Substitutions in a minibinder against a putative PIN family toxin

The site on this target, a putative PIN family toxin component of a toxin-antitoxin system, poses a mixed chemical problem. A loop rich in glycine and proline offers few side chains to grip, while phenylalanines, small polar groups and basic residues lie around it. A binder has to cover nonpolar surface without leaving the polar groups short of partners.

Target sequence: MRVVLDTNLLVSAFVFPGGPPESVYRRVLDGSLTLIVSRPLLAELGRVLTGKFGWEASYAEEVLAQLLRVGDLVEPQQRVDDVHDDPADNRVLEAAAEGDADMIVSGDRHLRRLGSWRGVPVLDPAAFLDELT

Starting minibinder, 85 residues: NNNPEENVTLEDMFMEVAEIADANPELDVEGIADLFRDAYERYAGWGGDASLEELERVKRELLADPRVTDIQKEALERFVREVAQ

Computed backbone of the complex, before any changes:
Amino acid sequence: MRVVLDTNLLVSAFVFPGGPPESVYRRVLDGSLTLIVSRPLLAELGRVLTGKFGWEASYAEEVLAQLLRVGDLVEPQQRVDDVHDDPADNRVLEAAAEGDADMIVSGDRHLRRLGSWRGVPVLDPAAFLDELT
Amino acid sequence: NNNPEENVTLEDMFMEVAEIADANPELDVEGIADLFRDAYERYAGWGGDASLEELERVKRELLADPRVTDIQKEALERFVREVAQ
Repeated sequence: MRVVLDTNLLVSAFVFPGGPPESVYRRVLDGSLTLIVSRPLLAELGRVLTGKFGWEASYAEEVLAQLLRVGDLVEPQQRVDDVHDDPADNRVLEAAAEGDADMIVSGDRHLRRLGSWRGVPVLDPAAFLDELT
Repeated sequence: NNNPEENVTLEDMFMEVAEIADANPELDVEGIADLFRDAYERYAGWGGDASLEELERVKRELLADPRVTDIQKEALERFVREVAQ
């Protein structure tokens, strides 16, 4: 199964361990999921970890390097502008299109409101984990 | 909607915010309130119980916790008031 995880889900997995976001990320690490990544999404993750959560740049870089190693890096060729309230959500959508995502996992209300996008379902982390069981 | 395998609570999230605020002493009340808002929105987005009733309960827990500083308590009260409006 090929998934895109929104940046806030990944932040949550690293900053607030023990919840559904970390459980989803562990399924990437154990090979159950193929994580789609893109440079814009990784850049956003790095900015949030260091800027908002005060992480040392070297530690954030180690996390980004892990994601590049375990993820399937794609280069979106088409700009998406379907979500106007949060431009970062469009980076999730364009990665999903380029990477042939089977699912988007996100807690963001703008993405969840879509329900699906171009045939790709959007689920929150807890709902996604419930579907796997 | 807590899964037994994912036992994090809103209180756990807010205690993590308090620890982040301790590590970043330059944050003012608004900066700390933004961290509480961010944690709350993430918890809700996970399918956690983000009801106002739960938020008020967790506020009471943190306001009574000696690990939470006065500026952090003020920030939490400001954020909860914002949600309650």

All structures and binding outcomes in this ranked series of variants were computed rather than measured. Each trial was made from the best design so far and compared with it, and every substitution was in the binder.

Trial 1. D34Y was disfavored by the calculation. It exchanged an acid in helix 2 for an aromatic ring, but neither this variant nor the starting design could be placed reliably on the target, so contacts did not explain the result. The starting design was kept.

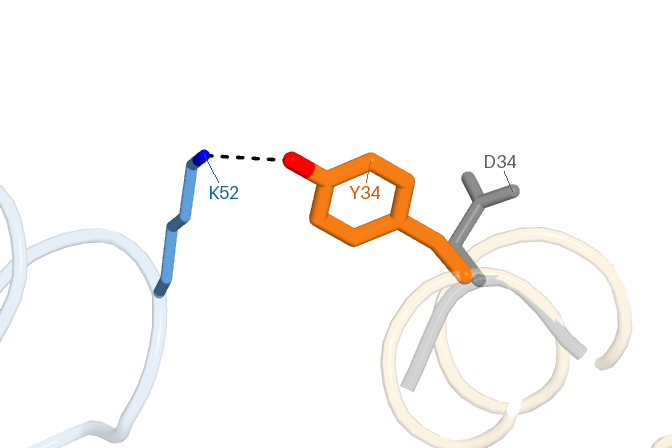
D34Y is shown near target K52, with the old side chain in gray, the new one in orange and the target in blue. Here and below, any dashes link polar atoms that lie close in one sampled model; the description keeps to bonds found in a majority of the models.

Trial 2. E5D/E6L/N7H raised computed binding greatly and became the best design so far. The binder now took a defined position, with its N-terminal loop against the target. D5 packed against target P20, S23 and L129, L6 grazed target G18 and G19, and the backbone of H7 hydrogen-bonded to that of target G18. Shortening one acid and removing another may have suited this largely uncharged patch, although no single substitution could be credited.

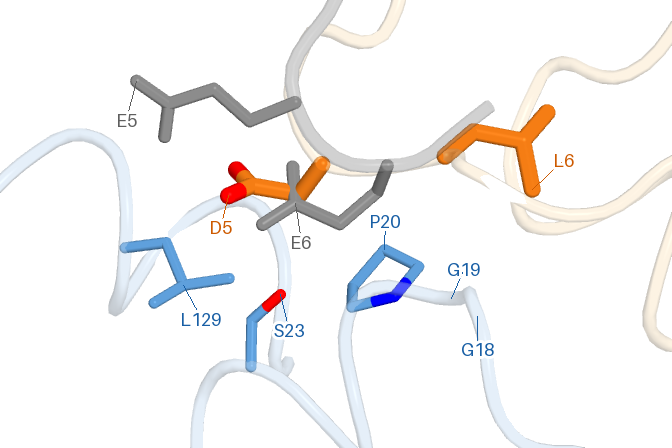
E5D and E6L are shown with target G18, G19, P20, S23 and L129.

Trial 3. H7N/D38E increased predicted affinity, and both substitutions were carried forward. The restored N7 kept the backbone hydrogen bond to target G18, which therefore did not require histidine. In helix 2, E38 preserved the salt bridge that D38 had made with target K52 and also packed against that lysine, while binder R42 no longer sat close to its like charge. The longer acid plausibly matched the lysine better, but it was not tested alone.

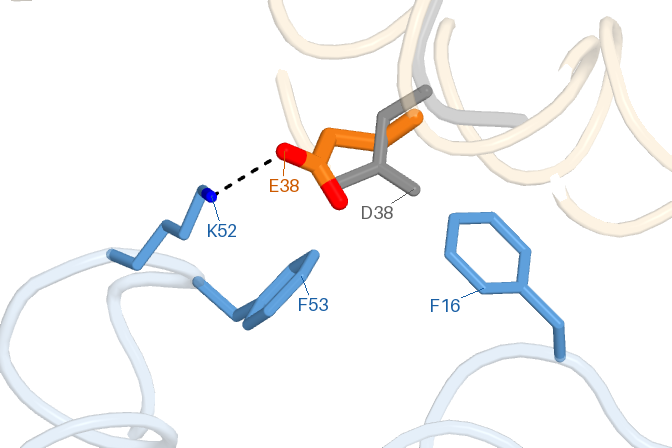
D38E is shown with target F16, K52 and F53.

Trial 4. With V8L/E16M/L35G, computed binding went down sharply. V8 had rested on target G18, E16 on target F16 and L35 on target F53, whereas the variant had no reliable placement. Glycine removes a nonpolar side chain and tends to destabilize helices, making L35G a reasonable suspect, though either other substitution could have contributed.

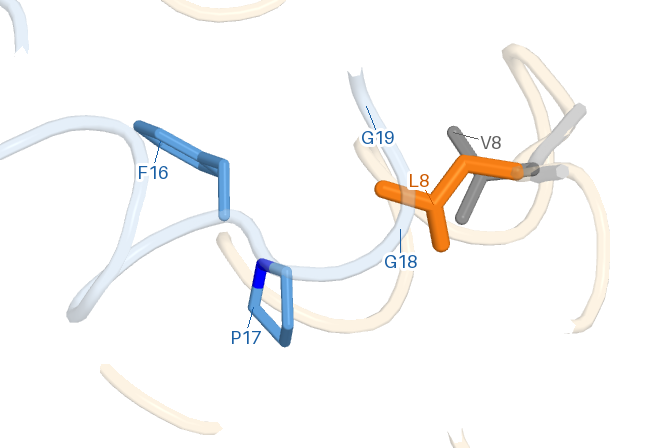
V8L, laid onto the earlier design's pose, is shown with target F16, P17, G18 and G19.

Trial 5. D5T/V17I/E38D decreased predicted affinity. T5 made no lasting contact where D5 had met target P20, S23 and L129. I17 lay more fully against target F16 than valine had, and D38 retained both the packing and the salt bridge with target K52. Contacts also appeared elsewhere, including a hydrogen bond from binder R42 to the backbone of target N8. The loss at position 5 may have outweighed these gains.

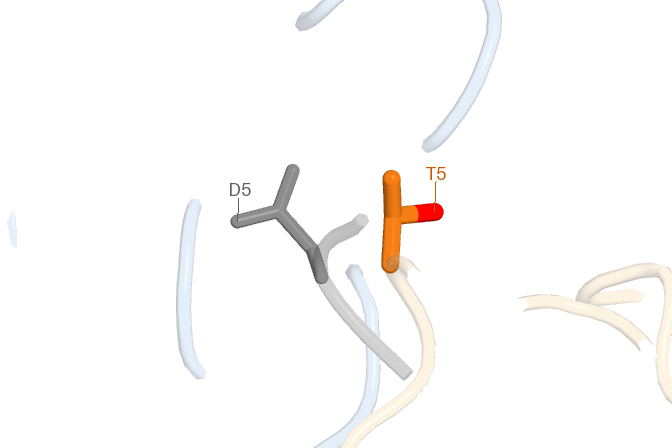
D5T is shown with the old binder laid onto the new pose and no target residue near enough to draw.

Trial 6. The calculation strongly disfavored D5N/E38I. Both substitutions removed a negative charge, and the complex became uncertain. Isoleucine could not replace the salt bridge between E38 and target K52, but that cost could not be separated from the effect of an amide at position 5.

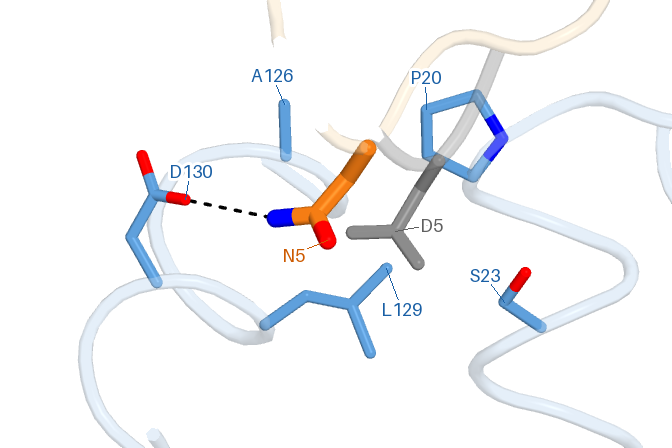
D5N is shown with target P20, S23, A126, L129 and D130.

Trial 7. D5L/M13P caused a large fall in predicted affinity. D5 had lain beside target S23 and M13 against target F16, and no dependable arrangement remained. Proline lacks the backbone NH needed for helical hydrogen bonding and may have distorted helix 1, while leucine took the polar group away from position 5.

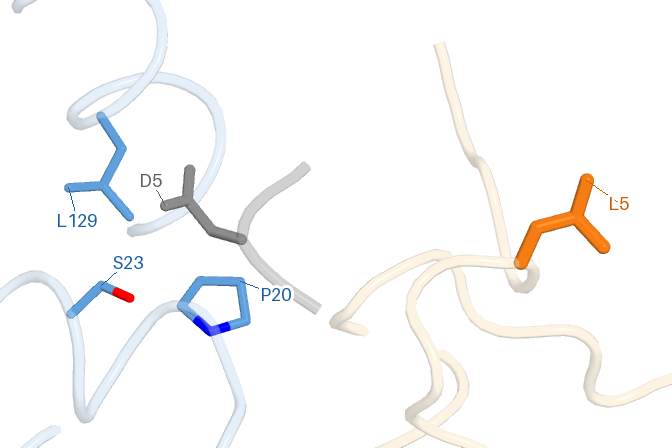
D5L, laid onto the earlier design's pose, is shown with target P20, S23 and L129.

Trial 8. With L6F, computed binding went up, giving a new best design so far. Leucine had only brushed target G18 and G19, whereas phenylalanine packed against target P20, which binder D5 ceased to touch. Aromatic faces pair well with proline rings, a likely reason for the gain from this single substitution.

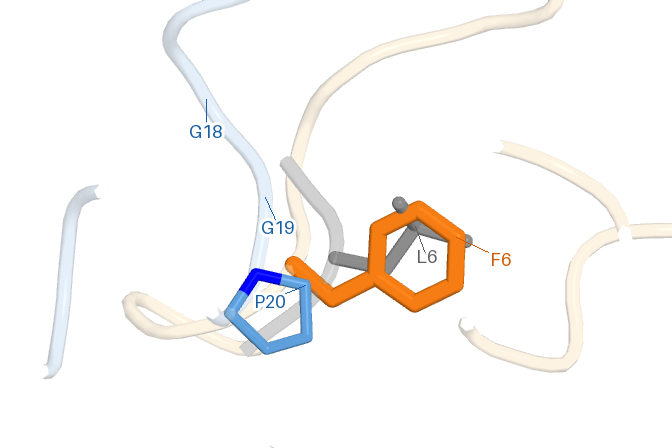
L6F is shown with target G18, G19 and P20.

Trial 9. N24R lowered predicted affinity. Like the asparagine, this loop arginine touched target G54, and it added a hydrogen bond to the backbone of target K52. However, binder V17 lost its packing against target F16, suggesting that the new polar contact came at the expense of nonpolar fit.

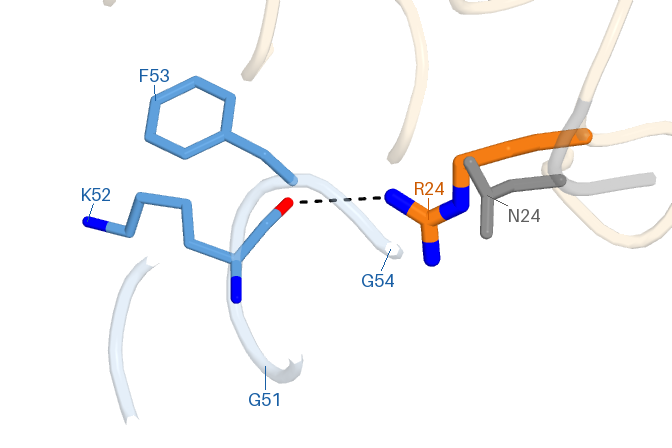
N24R is shown with target G51, K52, F53 and G54.

Trial 10. D5A/F6L/E38D was disfavored by the calculation. By this stage D5 hydrogen-bonded to target S23 and packed against it and target L129, while alanine only skimmed target G18 and S23. L6 likewise touched target P20 more lightly than F6 had. D38 kept the salt bridge to target K52, and binder R42 and W46 gained contacts, so the looser N-terminal loop seemed the likelier cause.

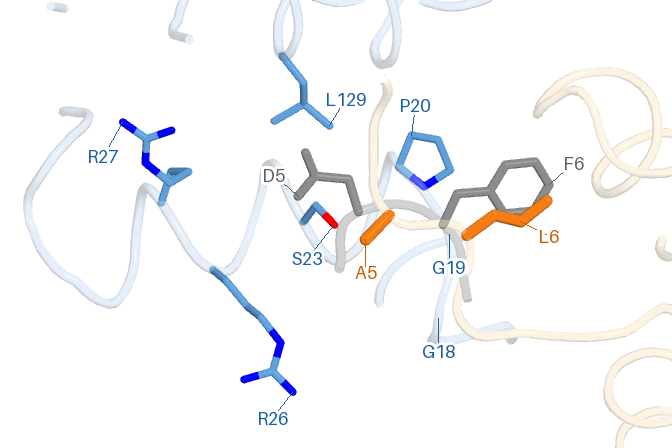
D5A and F6L are shown with target residues including G18, P20, S23 and L129.

Trial 11. Computed binding dropped steeply with F6Y/V8Q/I20F. The original residues had packed against target P20, G18 and F53, respectively, and the variant could not be positioned with confidence. Added polarity in the loop or crowding by a ring at position 20 could each have been responsible.

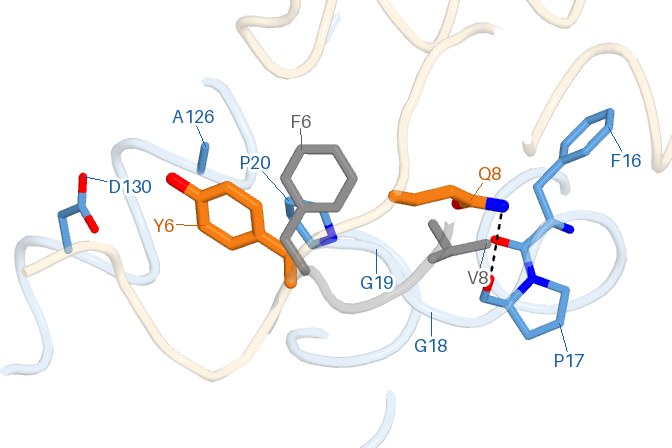
F6Y and V8Q are shown with target residues including F16, P17, G18, G19 and P20.

Trial 12. E16R/N24R left predicted affinity about unchanged and was not carried forward. R16 lay against target F16, as glutamate had, and added a hydrogen bond to the backbone of target V15. R24 again bonded to the backbone of target K52 and touched target F53 as well as G54. Binder F6, R42 and W46 gained packing, but D5 lost its contacts. Since N24R alone was disfavored, E16R appeared to offset its cost.

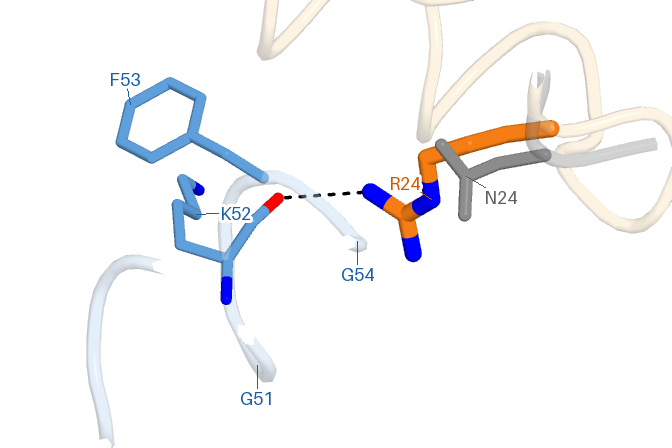
N24R is shown beside target G51, K52, F53 and G54.

Trial 13. D5V/N7L was heavily disfavored by the calculation. Valine could not reproduce the side-chain hydrogen bonding available to D5 beside target S23, and no clear binding geometry emerged. N7 had bonded to target G18 through its backbone, so any harm from leucine may have been indirect, through the shape of the loop.

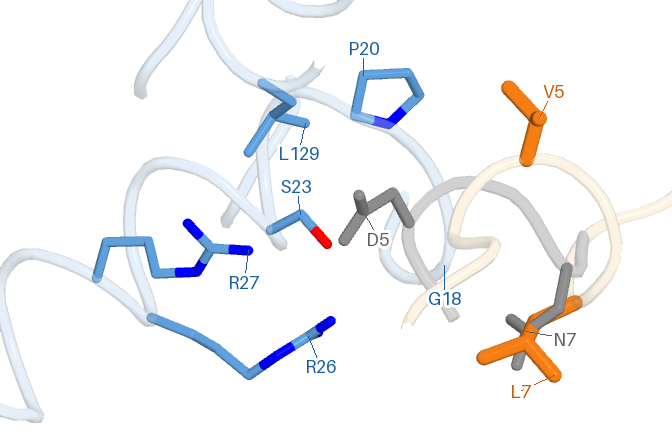
D5V and N7L, laid onto the earlier design's pose, are shown with target G18, P20, S23, R26, R27 and L129.

Trial 14. Predicted affinity decreased greatly with F6V/I20T/R42E. Smaller side chains replaced those covering target P20 and F53, and the charge was reversed at R42, which had hydrogen-bonded to target N8 and S12 while lying against target F16. Any of these changes could have mattered, and the modelled complex was too uncertain to distinguish them.

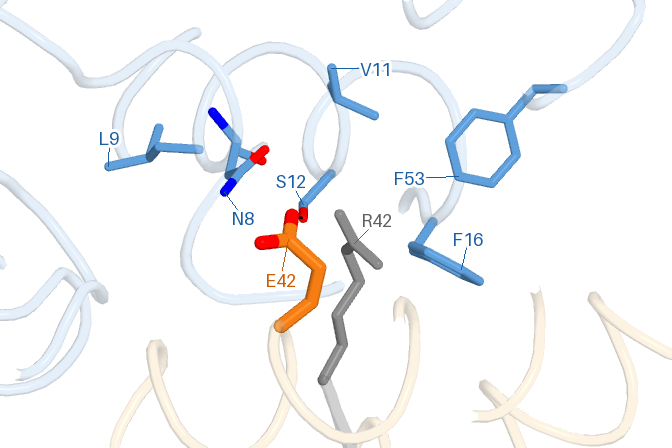
R42E is shown with target N8, L9, V11, S12, F16 and F53.

Trial 15. D5G sent computed binding far down. The hydrogen bond to target S23 and the packing against target S23 and L129 gave way to a glancing contact with target P20. Binder N7 also lost its backbone bond to target G18. This suggested that aspartate helped hold the neighbouring loop in place, which flexible glycine could not do.

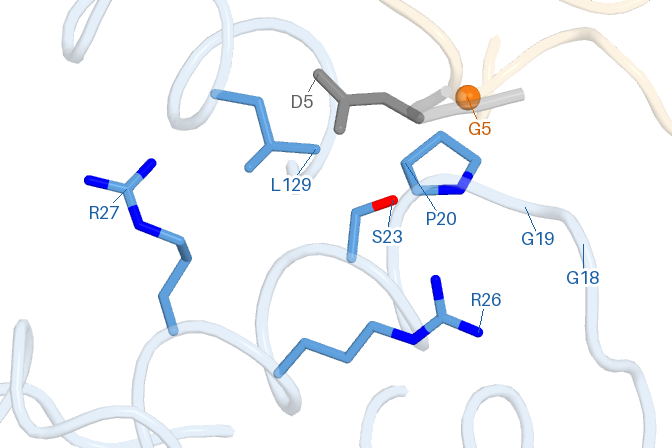
D5G is shown with target G18, G19, P20, S23, R26, R27 and L129.

Trial 16. A23R produced a large decrease in predicted affinity. Neither side chain at this helix 1 position made persistent contact with the target. Elsewhere, binder F6 gained packing against target G19, and D5 lost its hold on target S23 and L129. The bulky arginine may have shifted the binder, but D5 lost the same contacts in trial 12 at no net cost, so contacts did not fully explain the result.

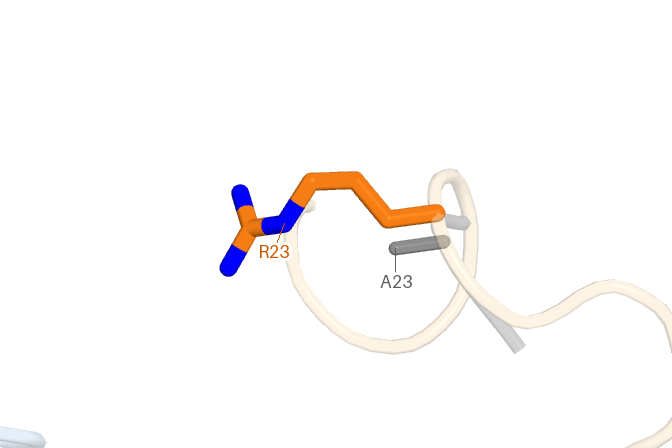
A23R is shown with no target residue close enough to draw.

The best design overall came from trial 8. It differed from the start by E5D/E6F/D38E and had far higher predicted affinity, with a confidently modelled interface.

Final sequence: NNNPDFNVTLEDMFMEVAEIADANPELDVEGIADLFREAYERYAGWGGDASLEELERVKRELLADPRVTDIQKEALERFVREVAQ

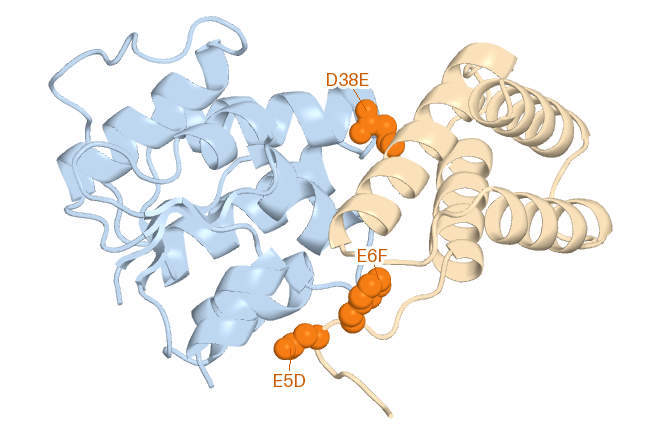
The whole final complex is shown with the target in pale blue, the binder in pale orange and the side chains that differ from the start as orange spheres.

The predictions favored a binder loop fitted closely to target G18 through S23, with aspartate at position 5 for target S23 and L129, phenylalanine at 6 for target P20, and a backbone hydrogen bond from position 7 to target G18. Single substitutions supported the choices at 5 and 6. They also favored an acid at 38 opposite target K52, with glutamate preferred on evidence from combined substitutions only.

The rest of the modelled interface rested mainly on the helices. Binder M13, E16, V17 and A39 supplied aliphatic surface around target F16, binder I20 and L35 covered target F53, and the ring of binder W46 lay over target G19 to P21. Binder R42 joined packing against target F16 with hydrogen bonds to target N8 and S12. None of these positions was varied alone. The calculation disfavored glycine at 5, arginine alone at 23 or 24, and combinations that put proline or glycine into the contacting helices, removed the acid at 38 or reversed the charge at 42.